Designing a minibinder for a Stenotrophomonas DUF1488 protein

The site on this DUF1488 domain-containing protein from Stenotrophomonas posed a mixed chemical problem. A strand offered backbone hydrogen bonds, but around it acidic side chains lay among hydrophobic ones and proline-containing loops. Covering nonpolar surface is generally favorable, whereas taking water away from a charge is costly, and a 65-residue minibinder had to balance these effects. All structures and binding outcomes described here were predicted by computation, and none was measured in an experiment.

Target sequence: MTNFSIDFVSPPTFDSLAVEVSFRSQLLCRIDRERKDGALEVEFFHLARALRDEVTMKFSLAEFLQVVEHASAELLAIPPASLSQEVP

Starting binder: PSRRYREKYQLAPENEEALRKIRGPDLSDDELDEFLEAAERRPKAGRRILAKEGFTGLRIRRLPQ

Backbone model:
Amino acid sequence: MTNFSIDFVSPPTFDSLAVEVSFRSQLLCRIDRERKDGALEVEFFHLARALRDEVTMKFSLAEFLQVVEHASAELLAIPPASLSQEVP
Amino acid sequence: PSRRYREKYQLAPENEEALRKIRGPDLSDDELDEFLEAAERRPKAGRRILAKEGFTGLRIRRLPQ
């Protein structure tokens, strides 16, 4: 987990929070729950270009699985955005 | 207490800067925490507030543990 980072994001077209996982400051994937049934989906960003650095997307399988599970669990702990539009 | 877990998350610097322009430079830590908690539950409302300063997205960093 030391080389991975997690950000929660609300992209303009999304109804719910999503979570981005980065490796060495390069975006690896984004996990969201935008499906109508609320199931998690992951999108990988393999075409993103670093301006100066070449980061090899190679890392421990165990650490990768652990960070994805952790990010997914944190996302699922947040109530779905389908609740009322009024203030919390 | 539930307030303590908010110390794990921080609004991205660009979003925090935008919020200070909207609500004033003396934005308190408590007001920041309230915004973060509200935006976590209602991210579209959080984005709409930040859009007043031209930001199209919301980003909340998970601080290292």

Each candidate was made from, and compared with, the best design up to that point, called the working design. Mutations were always in the binder.

Candidate 1. R47N and L58Q were made together. R47, in the third helix, lay against target S10, P11 and P12, hydrogen bonding to S10 and the backbone of P11, P12 and F14. Loop residue L58 touched target S10 and paired with its backbone. The mutations greatly loosened the binder's predicted grip. No reliable pose emerged, and the starting design was kept. Asparagine was plausibly too short to replace arginine, but neither mutation could be blamed alone.

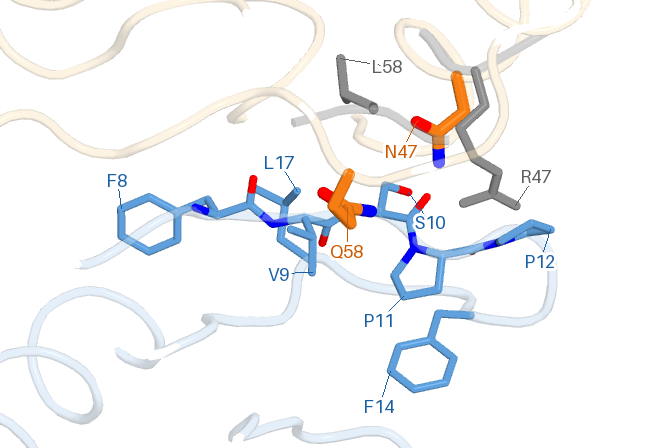
R47N and L58Q laid onto the earlier pose near target S10, P11, P12 and F14, with old side chains gray, new ones orange and target residues blue. Only one of the repeated predictions is pictured each time, with dashes for its possible hydrogen bonds; the text goes by what most predictions agree on, which may be fewer bonds.

Candidate 2. L58Y changed the loop residue beside target S10, and R62F replaced a second-strand arginine that touched target I6, hydrogen bonded to H70 and formed a salt bridge with E74. In terms of predicted binding, the pair was a large improvement, and it entered the working design. Backbone pairing with target S10 and I6 persisted. Y58 additionally reached target L17, while F62 lay against I6, D7, F8 and E74. Binder R61 gained contact with target S5 and D7, although hydrogen bonds from binder Y9 to target E74 and binder R47 to target P12 disappeared. Aromatic packing probably outweighed the lost polar contacts, with each ring's share unresolved.

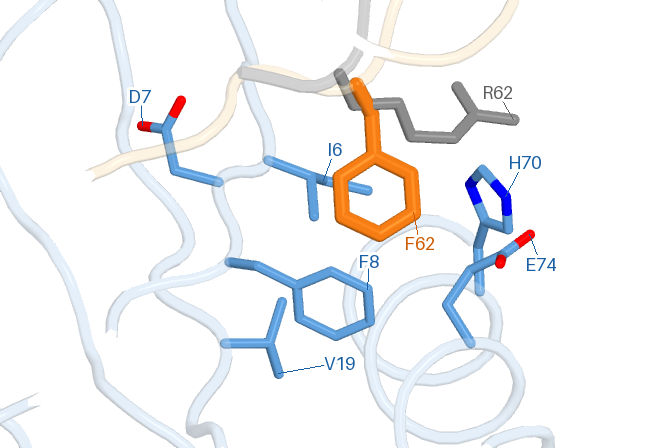
R62F among target I6, D7, F8, H70 and E74.

Candidate 3. Y9E replaced a first-strand tyrosine that rested on target F8. By the model's reckoning, this variant was a far weaker binder than the working design. It could not be placed with confidence. Trading an aromatic ring for a carboxylate presumably suited the nonpolar face of F8 poorly.

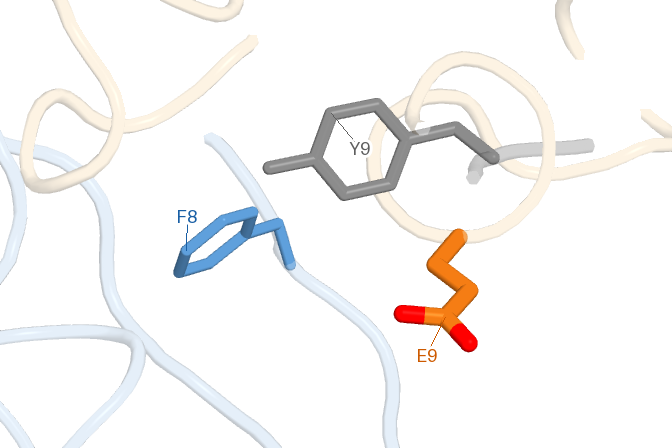
Y9E overlaid on the earlier pose beside target F8.

Candidate 4. The binder was altered by T56V, in a loop touching target P12. Its computed grip was thereby loosened sharply. The model settled on no clear arrangement. Valine has nearly threonine's shape, so the hydroxyl may have mattered, but the contact with P12 did not explain so large a loss.

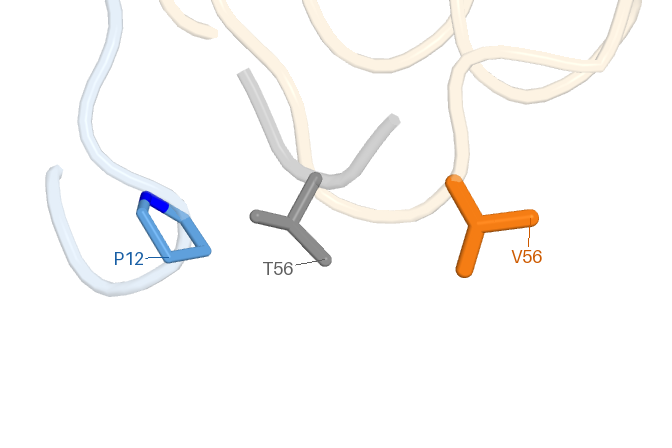
T56V on the earlier pose, next to target P12.

Candidate 5. R47F changed the arginine that lay along the target's S10 to P12 loop and hydrogen bonded to S10, P11 and F14. For predicted binding, this was a long step backward from the working design. No dependable pose was found. A phenyl ring cannot donate hydrogen bonds to backbone carbonyls, which suggested that this loop needed more than bulk.

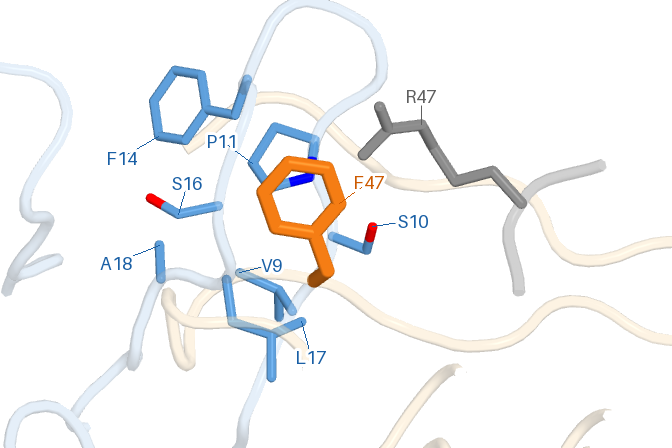
R47F superimposed on the earlier pose near target S10, P11 and F14.

Candidate 6. F62G removed the ring that contacted target I6, D7, F8 and E74. The model rated this variant a much weaker binder than the working design. Its placement was uncertain. Glycine can still make backbone hydrogen bonds, so lost packing and a more flexible strand were the likely causes.

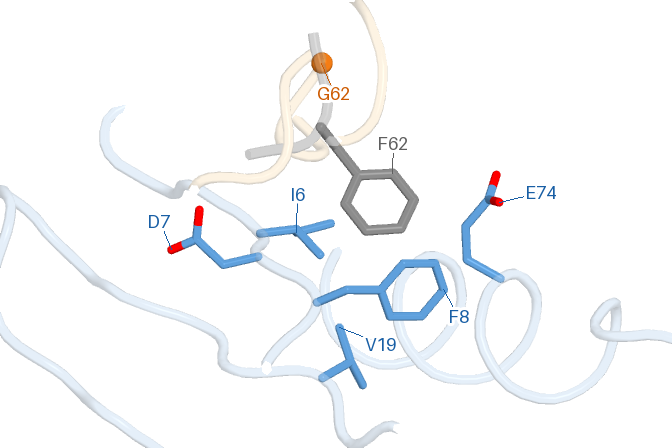
F62G on the earlier pose, with target I6, D7, F8 and E74.

Candidate 7. R61E reversed the charge of a second-strand residue that touched target S5 and formed a salt bridge with D7. The predicted hold on the target was greatly weakened. No trustworthy complex resulted, probably because an attraction to D7 had become a repulsion.

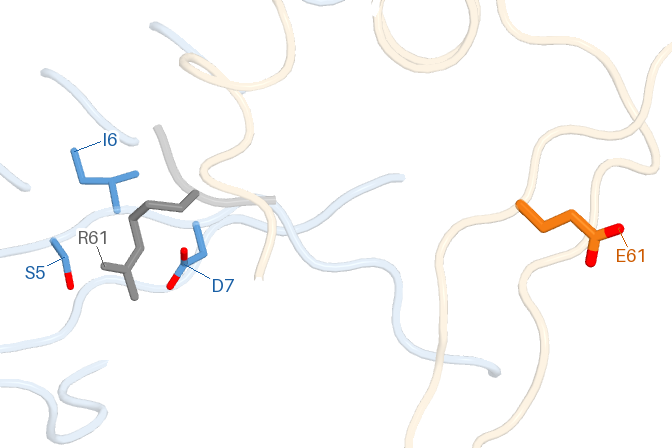
R61E laid over the earlier pose beside target S5, I6 and D7.

Candidate 8. A38L enlarged a second-helix residue that had no steady contact with the target. In modelled binding it was an improvement, and it joined the working design. L38 made no steady contact either, but binder Y9 regained its hydrogen bond to target E74. Leucine may have improved packing within the binder, although direct contacts offered no explanation.

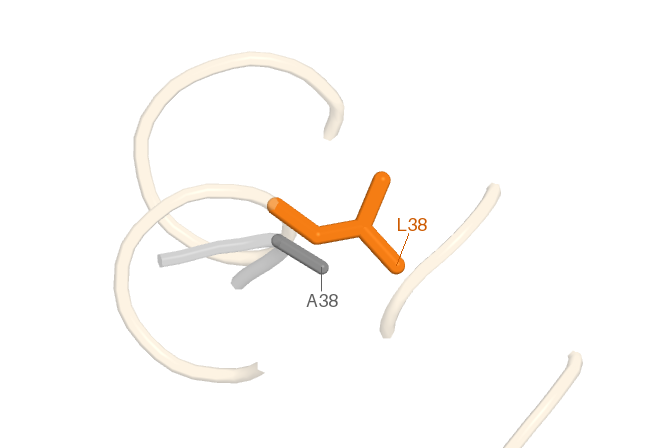
A38L, with no target residue close enough to be drawn.

Candidate 9. R59L replaced a second-strand arginine that lay against target D7 and V9 and formed salt bridges with D7 and E20. By the model's estimate, the variant bound far more weakly than the working design. Leucine still touched D7 and V9, but the salt bridges vanished, the pose shifted, and binder I60 lost its packing against target F8. Positive charge appeared to matter here.

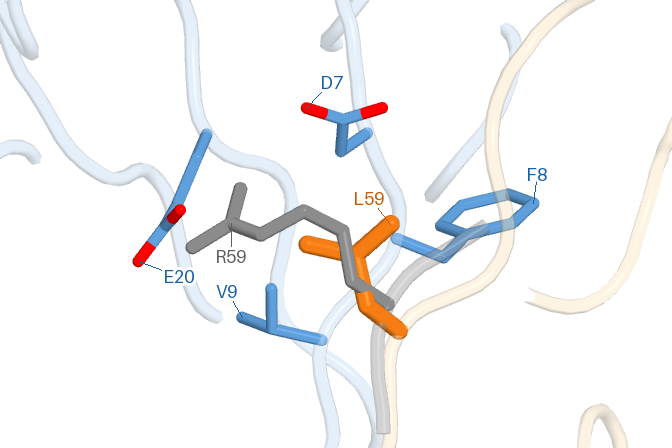
R59L with target D7, F8, V9 and E20.

Candidate 10. R47F was tried again, now alongside L38, where the arginine hydrogen bonded to target S10 and the backbone of P11, P12 and F14. In terms of computed binding, it was a major setback. Again no convincing pose appeared, consistent with a need for a long hydrogen bond donor at this position.

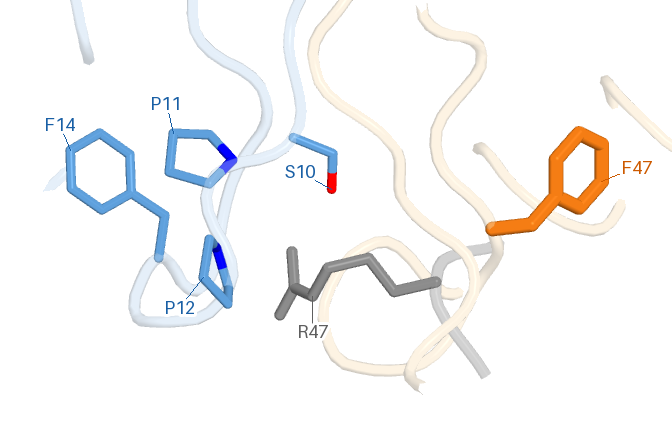
R47F placed on the earlier pose by target S10, P11, P12 and F14.

Candidate 11. P43L and R61Y were combined. P43, in the third helix, rested on target S16 and L17, while R61 touched target S5 and paired with the charge of D7. The variant was predicted to be a far poorer binder than the working design. Its position on the target was unresolved. Losing proline's rigidity, the salt bridge, or both could have been responsible.

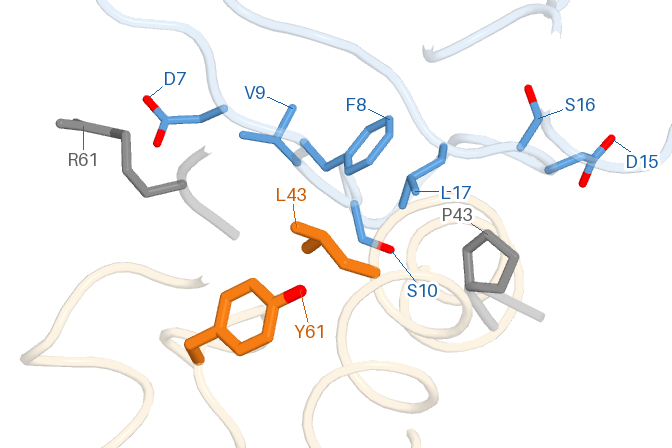
R61Y and P43L on the earlier pose near target D7, S16 and L17.

Candidate 12. R41F exchanged a second-helix arginine that leaned on target P79. By the model's reckoning, this variant was about as good a binder as the working design, and it was not carried forward. F41 kept the contact with P79, while binder E40 came near the like charge of target E74. Either side chain seemed able to supply a surface for the proline.

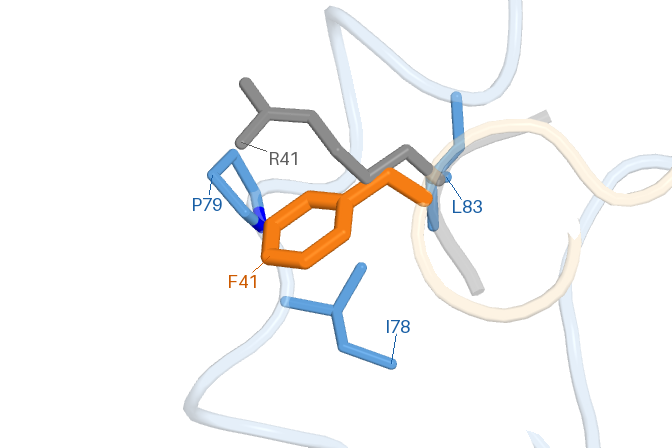
R41F beside target I78, P79 and L83.

Candidate 13. The binder was altered by E40L, at a second-helix position touching target I78. Its predicted grip was thereby tightened, and this became the working design. L40 reached target F8 and L17 as well as I78, and binder F62 gained contact with target H70. Binder Y9 lost its hydrogen bond to target E74, and binder Y58 lost its backbone bond to target S10 and its contact with L17. Putting a nonpolar side chain into this hydrophobic patch apparently outweighed those losses.

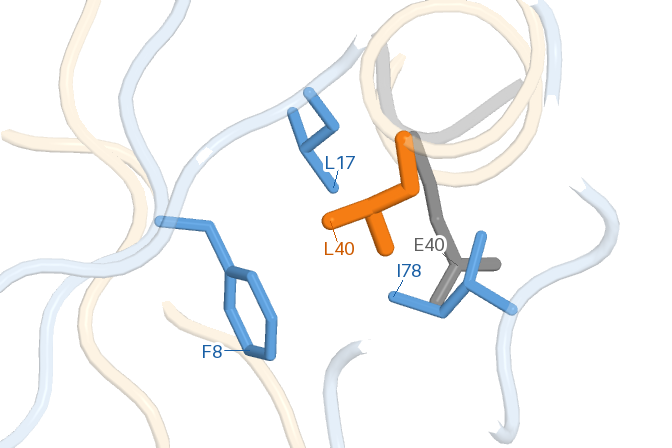
E40L among target F8, L17 and I78.

Candidate 14. L40M replaced that leucine against target F8, L17 and I78. In terms of predicted binding, it was a step backward from the working design. Methionine touched the same residues, and binder Y58 recovered its lost interactions with target S10 and L17, so the contacts did not explain the decline. Perhaps the more flexible side chain cost more to hold in place.

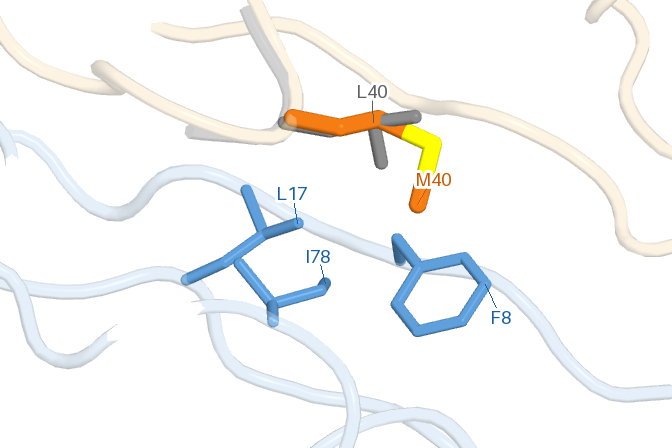
L40M with target F8, L17 and I78.

Candidate 15. R59I put a branched side chain in place of the arginine that touched target V9 and formed salt bridges with D7 and E20. The model judged this variant a much weaker binder than the working design. I59 touched only D7, and binder R61 lost its own salt bridge to D7 and its contact with target S5. Binder Y9 regained its bond to target E74, and binder I60 its packing against target F8. As with leucine, leaving the acids without a partner was the likely cost.

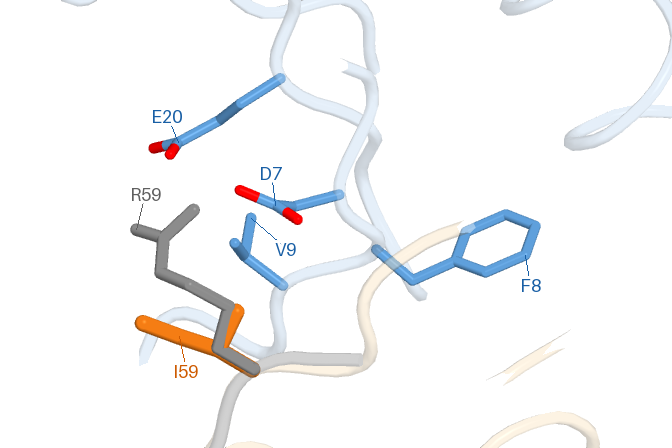
R59I near target D7, F8, V9 and E20.

Candidate 16. K8E and P43V were made together. Loop residue K8 formed a salt bridge with target E74, while P43 rested on target S16 and L17 and hydrogen bonded through its backbone to S10. The modelled grip was greatly loosened. No reliable pose remained. Repulsion from E74 or valine's poor fit in the helix might have contributed, but their effects were not separated.

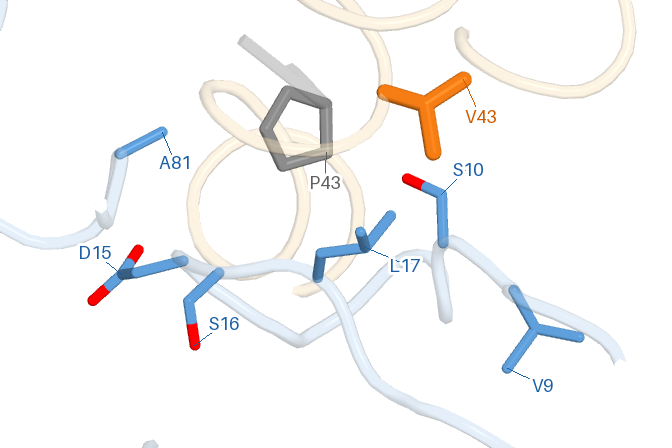
P43V overlaid on the earlier pose near target S10, S16 and L17.

The best design overall was candidate 13, which carried A38L, E40L, L58Y and R62F. It had a confidently modelled interface and was predicted to bind far better than the start.

Final binder: PSRRYREKYQLAPENEEALRKIRGPDLSDDELDEFLELALRRPKAGRRILAKEGFTGYRIRFLPQ

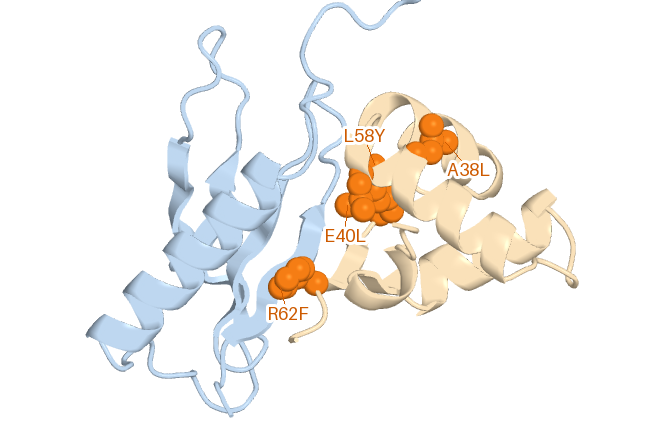
The final complex, with the target pale blue, the binder pale orange and side chains that differ from the start as orange spheres.

The predictions favored a binder strand that paired its backbone with target F8 and I6 through I60 and F62, and carried arginines at 59, facing target D7 and E20, and at 61, facing D7. They also favored nonpolar cover for target F8, from aromatic Y9 and F62 and from leucine at 40, which reached target L17 and I78. Along the target's S10 to L17 loop, the preferred binder kept the long hydrogen bond donor R47, with P43, T56 and Y58 packed nearby. Binder K8 and K44 met target E74 and D15, though neither was tested alone. Leucine at 38 seemed to help indirectly, and position 41 accepted arginine or phenylalanine.

The changes to avoid, by these predictions, were acids at binder positions 9, 40 and 61, methionine in place of L40, valine at 56, glycine at 62, and hydrophobic replacements for R47 or R59. Added nonpolar surface was favored where the target was itself nonpolar, while its D7 and E20 acids and its loop backbone called for charged or hydrogen bonding partners.